Designing a minibinder for UPF0434 protein BFN03_08815

A loop isoleucine stands at the head of an unbroken hydrophobic run (isoleucine, proline, valine, leucine, leucine) in our target, UPF0434 protein BFN03_08815 from Mycobacteriales. Facing it is a helical minibinder of 94 residues.

Target sequence, possibly one domain of the protein: MLIPNGWRGPYVALDATLLGILACPQDKGPLLLVGEELLYNPRLRRAYPIENGIPVLLIDEARDVDAEEHESLLARGQGNLGQPDGADSGPEA

Starting binder: SKTIKEIAEIQKKFLEEQLKKYLEEEPESERTKIVEKQAKKALKELDEAIKKGNPEDIGDAMFRAGTTFIATLGAAKGISPEEFIKQYEEYINQ

Predicted complex (target, then binder):
């Protein structure tokens, strides 16, 4: 069942519909949801915290993510990143 | 016809009214503090961009303010991004 009118609460705030509309305040691109703890920009390697179920989408509240954590967050992340800026030159498989 | 600065002033006023109403209607909590912090920062940045007058900076600040309010105040009130935008559109057509 989808969330009824008057949708509220942190546990439902980050469903697939809302996640598809959220954008990184820095590059305006899509974000990955990782657990219930952060929203991740894999392009800039910036992580935005989720506090009390509310995304904190502030550039100066974000943290940098190193290469090791980047891979972990990608593996755990949920979301649609199908809008790369420019051609994706990464090899297939 | 309205300039980007005039459009940004209208958006700022709308967002300020939304935040004021939210804070008046909701009991103070950790959630209201998280919403207020982000909303006020976005409004401050929008106001600064308007005062500087650079159209590109104003546009960027308008985008960040809209995104911030949808993600925080909208989420906290349980309204969809589409509903938030409709309320804004109704505001500017009055």
């Amino acid at each position: 069942m989808l969330i009824p009118n008057g949708w509220r609460g942190p546990y439902v705030a980050l469903d697939a519909t809302l996640l598809g509309i959220l954008a990184c305040p820095q590059d305006k691109g899509p974000l990955l949801l990782v657990g219930e703890e952060l929203l991740y920009n894999p392009r800039l390697r910036r992580a935005y915290p989720i506090e009390n179920g509310i995304p904190v989408l502030l550039i100066d509240e974000a943290r940098d993510v190193d290469a090791e954590e980047h891979e972990s967050l990608l593996a755990r992340g949920q979301g649609n990143l199908g809008q790369p800026d420019g051609a994706d030159s990464g090899p297939e498989a | 016809s309205k300039t980007i600065k005039e459009i940004a002033e209208i958006q700022k006023k709308f967002l300020e009214e939304q935040l004021k109403k939210y804070l008046e209607e909701e009991p103070e909590s950790e959630r209201t503090k998280i919403v207020e912090k982000q909303a006020k920062k976005a409004l401050k940045e929008l106001d600064e961009a308007i005062k500087k007058g650079n159209p590109e900076d104003i546009g960027d600040a308008m985008f960040r303010a809209g995104t911030t309010f949808i993600a925080t105040l909208g989420a906290a009130k349980g309204i969809s991004p589409e509903e938030f935008i409709k309320q804004y559109e109704e505001y500017i057509n009055q």

At the outset, the binder's helix 2 lies along the target's Glu51 to Leu58, helix 3 reaches the target's Ile54 and Lys28, and helix 4 meets the target's Leu18 and Ile21. Every structure and verdict here is computed, not measured. Each candidate edits the best binder so far, called the incumbent, and is compared with it.

1. Should we worry that E82L, in helix 4, might wreck binding? Prediction: no, it seems to leave binding alone. The binder's Glu82 has no lasting partner, whereas leucine rests against the target's Ile21. That is a sensible hydrophobic pairing, but it brings no clear gain, and the incumbent stays.

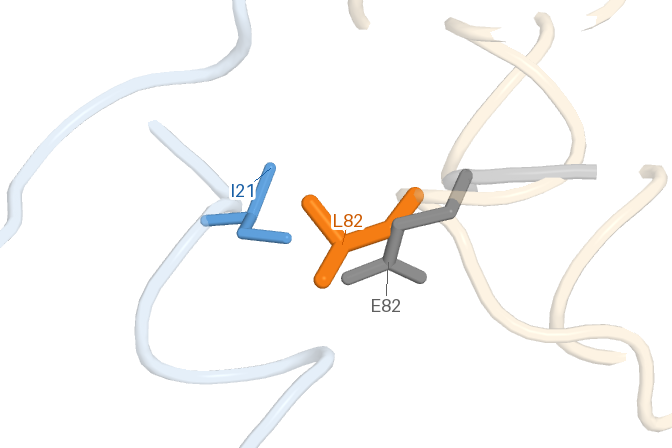
E82L beside the target's Ile21, with the old side chain gray, the new one orange and target residues blue. In every panel, a dashed line is a polar contact in that particular model; a bond that most other predictions lack is treated as absent in the text.

2. Can we order G78A, a loop edit, without fear of losing binding? Prediction: yes, binding should improve greatly. Glycine grazes the target's Trp7 and Arg8, while alanine makes no stable contact. The pose shifts, however: the binder's Val35 meets the target's Ile54, its Ala71 meets the target's Pro55, and its Arg31 hydrogen-bonds to the backbone of the target's Asn52. Alanine is less flexible than glycine and may help seat the helices. G78A is carried forward.

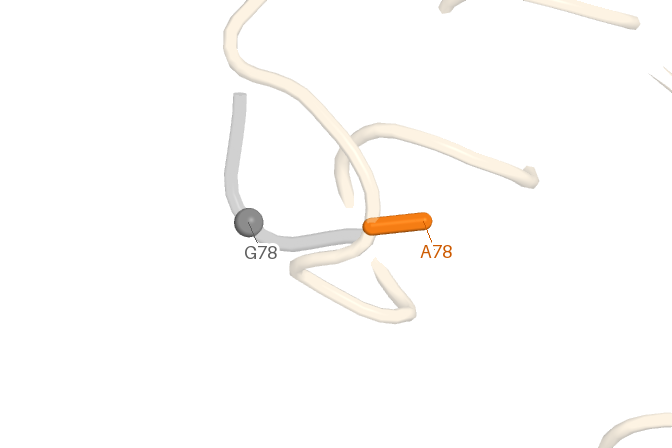
G78A, with the old binder laid onto the new pose and no target residue near enough to draw.

3. After I34L, F63H and I85E, does the binder hold the target more or less avidly? Prediction: much less avidly, it seems. In helix 2, leucine keeps the target's Glu51 and Ile54 but loses Asn52. In helix 3, histidine gives up phenylalanine's contact with the target's Lys28. Position 85 has no steady partner either way. Blame cannot be divided among the edits, and all are dropped.

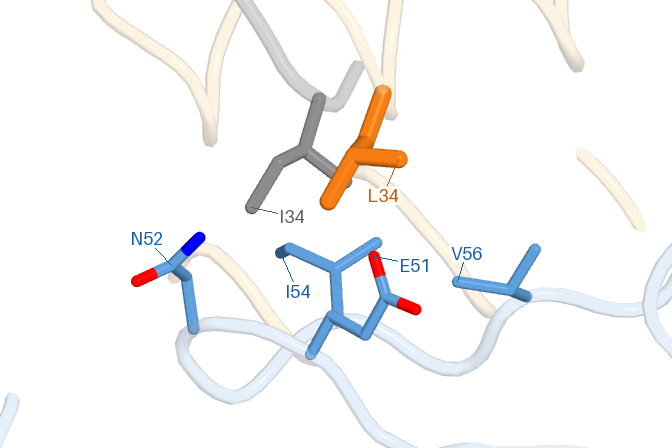
I34L among the target's Glu51, Asn52, Ile54 and Val56.

4. Is the candidate with E30D, F63M and P81E worse at binding than the incumbent? Prediction: yes, far worse. No reliable pose emerges, so only the old contacts can be read. The binder's Glu30 brushes the target's Asn52, while its Phe63 and Pro81 lean on the target's Lys28 and Ile21, respectively. Putting a charge beside hydrophobic Ile21 could be costly, as could losing the aromatic ring.

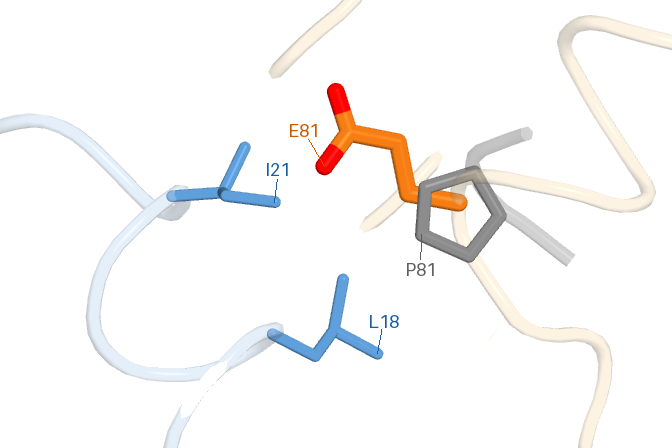
P81E with the target's Leu18 and Ile21.

5. Does I34N leave the binder with a firmer or looser grip than the incumbent's? Prediction: neither, binding looks about equal. The small, polar asparagine still touches the target's Ile54 but lets go of Glu51 and Asn52, and the binder's Ala71 parts from the target's Pro55. These contacts appear dispensable here, which makes position 34 a less likely culprit in candidate 3. The incumbent stays.

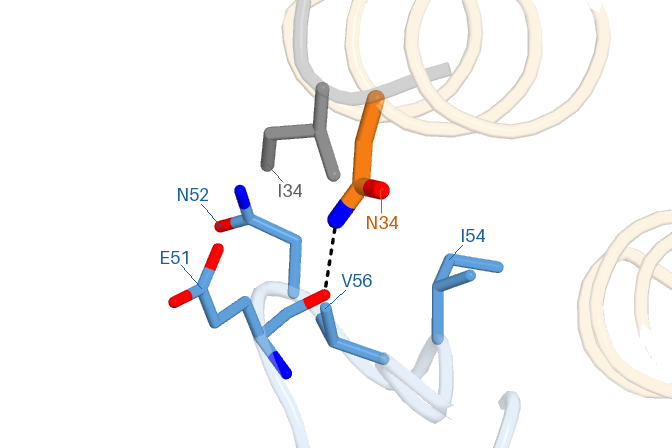
I34N with the target's Glu51, Asn52, Ile54 and Val56.

6. Is there reason to fear that F63Y will spoil binding? Prediction: yes, binding worsens sharply. Tyrosine lies against the target's Lys28 just as phenylalanine does, and the contacts lost elsewhere, with the target's Asn52 and Pro55, also vanish harmlessly in candidate 5. The contacts therefore do not explain the drop. Since only a hydroxyl is added, the binder's position 63 seems very particular.

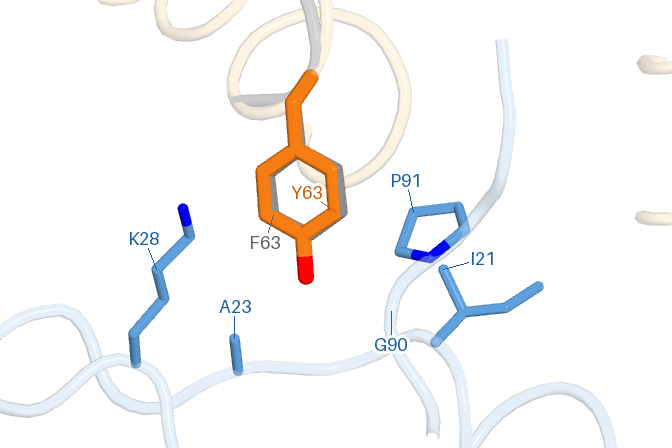
F63Y, with the old binder laid onto the new pose, near the target's Ile21, Ala23, Lys28, Gly90 and Pro91.

7. Could we order E30Q, V35E and Q38E together without risking binding? Prediction: no, binding likely falls steeply. The modelling finds no trustworthy pose. In the incumbent, Glu30 skims the target's Asn52, Val35 covers the target's Ile54, and Gln38 lies against the target's Val56 and Leu58 while hydrogen-bonding to the backbone of that stretch. Carboxylates plausibly suit this greasy surface poorly, though no edit is tested alone.

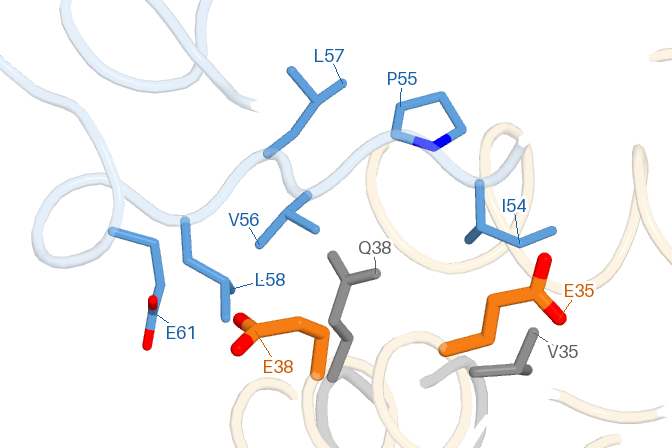
Q38E and V35E, laid onto the earlier design's pose, with the target's Ile54 through Leu58 and Glu61.

8. With I34P, F63M, I70V and I85V, is the target bound more or less avidly? Prediction: far less avidly. The pose moves. Proline retains only the target's Ile54, methionine loses the target's Lys28, and the binder's Val70 grazes the target's Leu18 but no longer Ile21. Position 85 still finds no partner. Proline may distort helix 2, and the loss of the binder's Phe63 is another suspect.

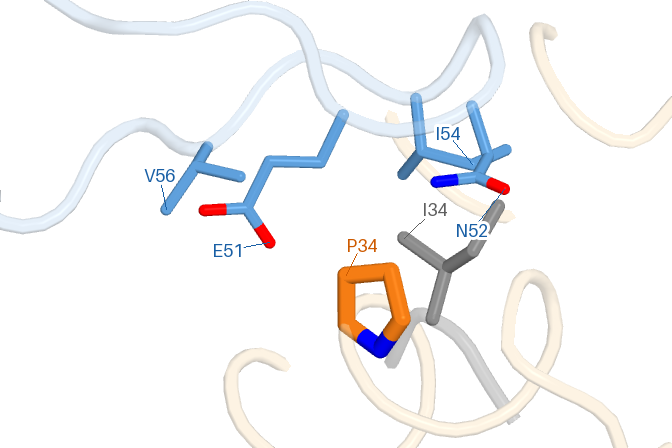
I34P beside the target's Glu51, Asn52, Ile54 and Val56.

9. Does the T67I candidate bind worse than the incumbent? Prediction: no, it binds better. Threonine, in helix 3, only brushes the target's Ala23 and Leu57, while isoleucine settles against Leu57. Trading a hydroxyl for a compact hydrocarbon branch probably fills this nonpolar spot more snugly. T67I joins the incumbent.

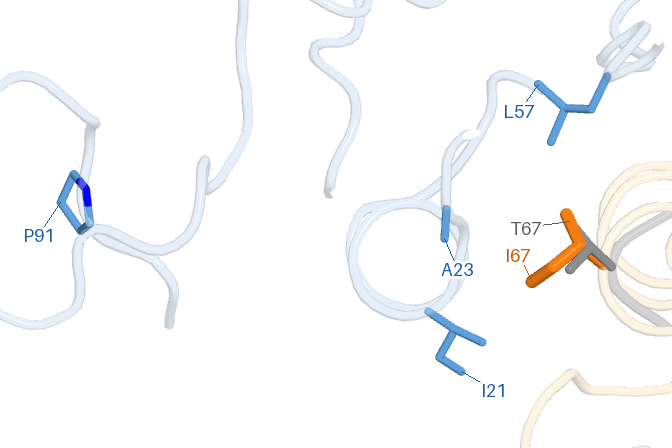
T67I with the target's Ile21, Ala23, Leu57 and Pro91.

10. Does R31Q, in helix 2, strengthen or weaken the binder's hold on the target? Prediction: neither, candidate and incumbent look about level. Glutamine preserves arginine's hydrogen bond to the backbone of the target's Asn52 and adds a contact with the target's Ile54. A neutral donor apparently serves as well as a charged one. The incumbent keeps Arg31.

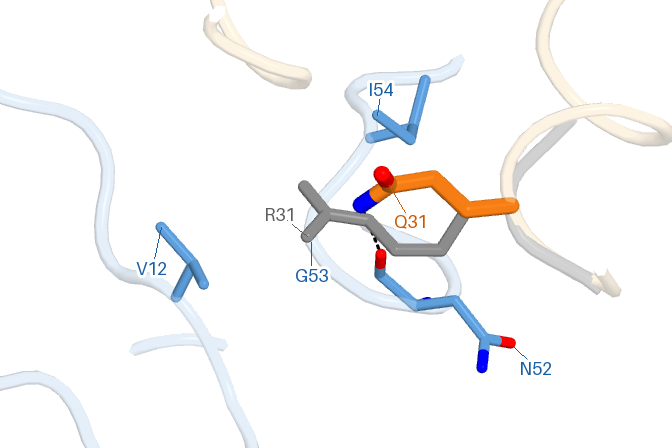
R31Q near the target's Val12, Asn52, Gly53 and Ile54.

11. Should we be worried that E26T, Q38N, T72A and E89N might ruin binding? Prediction: no, they should enhance it. Asparagine at 38 stays against the target's Val56 and Leu58 but forfeits the hydrogen bond to Pro55, and alanine at 72 draws back from the target's Ile54. Positions 26 and 89 shed charge without any steady contact. Meanwhile, the binder's Thr68 gains a hydrogen bond to the backbone of the target's Leu57. Shorter side chains may let the helices settle, but the credit is shared, and all four edits are kept.

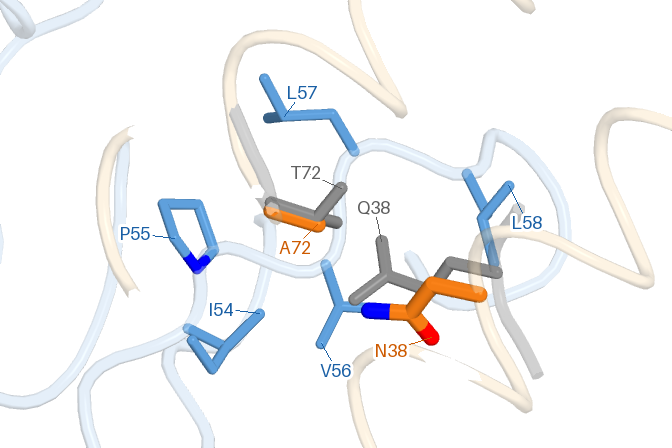
Q38N and T72A along the target's Ile54 through Leu58.

12. Can we order I67Y with no concern for binding? Prediction: no, binding likely drops a long way. Isoleucine nestles against the target's Leu22 and Leu57. Tyrosine leaves Leu57, spreads over the target's Ile21, Leu22, Ala23, Gly90 and Pro91, and hydrogen-bonds to the backbones of Ile21 and Gly90. The binder's Thr68 also loses its hydrogen bond. Despite its wider reach, the ring seems too bulky for the spot isoleucine fills.

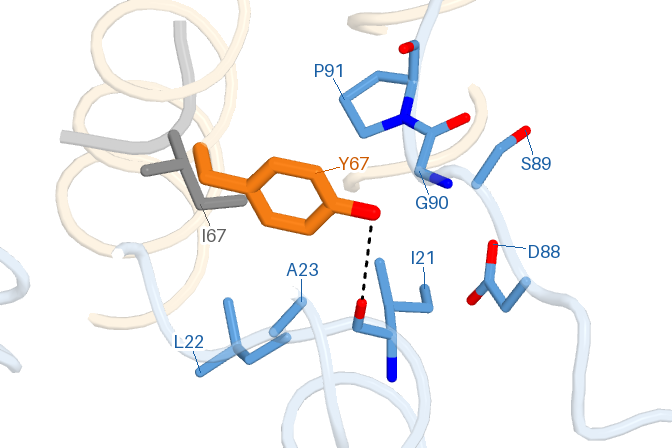
I67Y among the target's Ile21 to Ala23 and Asp88 to Pro91.

13. After E45K, F63I and A75V, is binding more or less avid? Prediction: less avid, it seems. Lysine at 45 turns a like-charge encounter with the target's Asp60 into a salt bridge. Isoleucine at 63 keeps the target's Lys28, and valine at 75 keeps the target's Pro55 but loses Ile54. The pose shifts, and the binder's Lys41 and Lys77 lose their bridges to the target's Asp60 and Asp15, respectively. An attractive new charge pair does not rescue this combination.

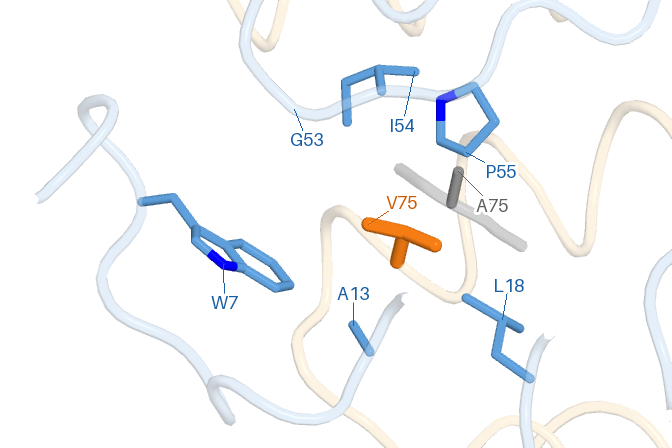
A75V with the target's Trp7, Ala13, Leu18, Gly53, Ile54 and Pro55.

14. Is the candidate carrying R31Q, T68M and Y88M a worse binder than the incumbent? Prediction: no, it is better. Glutamine keeps arginine's contacts, and position 88 has no stable partner before or after. Methionine at 68 trades threonine's hydrogen bond for a berth across the target's Val56, Leu57 and Leu58. The gain comes despite lost salt bridges to the target's Asp60 and Lys28. Since R31Q made little difference earlier, that hydrophobic cover is a plausible but unproven cause. All three edits are carried forward.

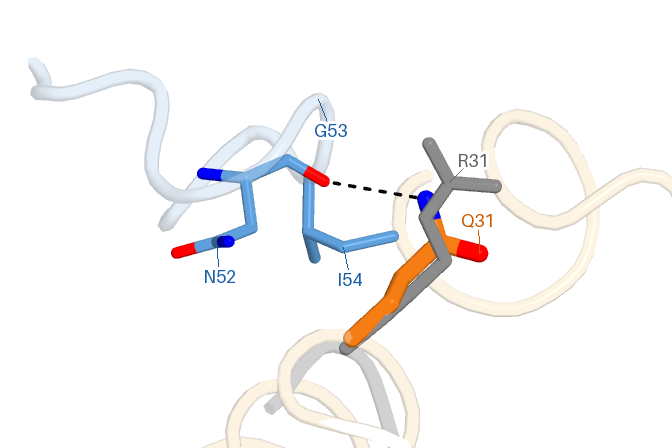
R31Q with the target's Asn52, Gly53 and Ile54.

15. Does A71S, in helix 3, leave the binder better or worse off? Prediction: binding is worse. Serine touches the same target residues as alanine: Leu22, Pro55 and Leu57. The likely difference is chemical, since a hydroxyl among these hydrocarbons gives up water without finding a replacement partner. The binder keeps Ala71.

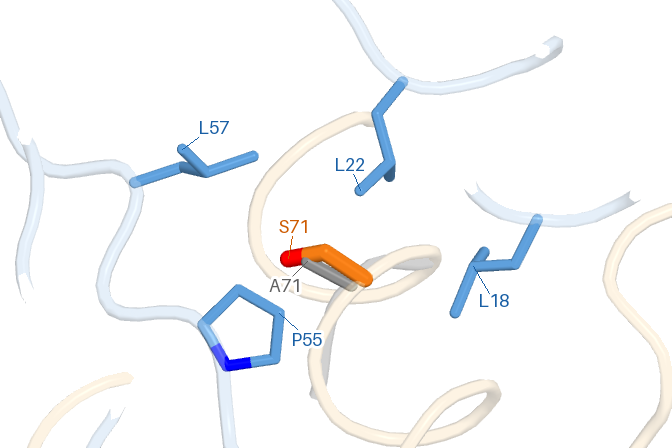
A71S, with the old binder laid onto the new pose, among the target's Leu18, Leu22, Pro55 and Leu57.

16. Need we worry that Q31N, F63W, A72E and A75G will harm binding? Prediction: yes, it worsens greatly. Asparagine still hydrogen-bonds to the target's Asn52, and tryptophan extends beyond the target's Lys28 to Ala23, Cys24 and Pro25. Glutamate at 72 and glycine at 75 only skim the region around the target's Ile54 and Pro55, and the binder's Val35 loses Ile54. Weaker hydrophobic cover or the larger ring could be responsible.

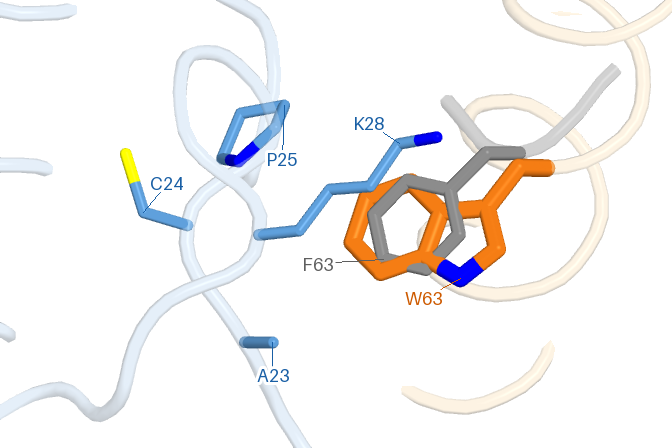
F63W against the target's Ala23, Cys24, Pro25 and Lys28.

The best design overall is candidate 14, which carries E26T, R31Q, Q38N, T67I, T68M, T72A, G78A, Y88M and E89N. It is predicted to bind far better than the start, with a confidently modelled interface.

Final binder: SKTIKEIAEIQKKFLEEQLKKYLEETPESEQTKIVEKNAKKALKELDEAIKKGNPEDIGDAMFRAGIMFIAALGAAKAISPEEFIKQMNEYINQ

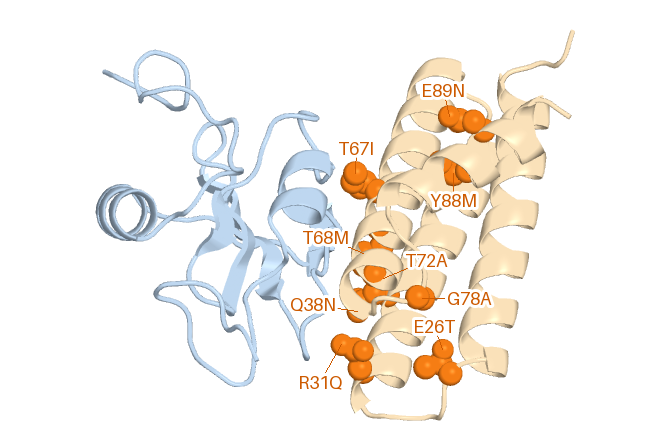
The whole final complex, with the target pale blue, the binder pale orange and side chains changed from the start as orange spheres.

What does this target want? The predictions favor close, nonpolar cover of its Ile54 to Leu58 stretch and nearby Leu22. The binder supplies it with Val35, a compact branched Ile67, a flexible Met68, and alanines at 71 and 75. The predictions also favor alanine over glycine at loop position 78, and keeping Phe63 against the target's Lys28: every candidate replacing it fares worse, though only tyrosine is tested alone.

Around this core, the modelled binder offers a donor at 31, arginine or glutamine, to the backbone of the target's Asn52, and a neutral amide at 38. Its Arg64 hydrogen-bonds to the backbone of the target's Pro25, its Pro81 rests on the target's Leu18 and Ile21, and its Lys41 and Lys77 pair with the target's Glu61 and Asp15, respectively. The predictions argue against tyrosine at binder positions 63 and 67, serine at 71 and, less certainly, acidic side chains facing the hydrophobic surface. Throughout, they favor a good fit over simply adding contacts.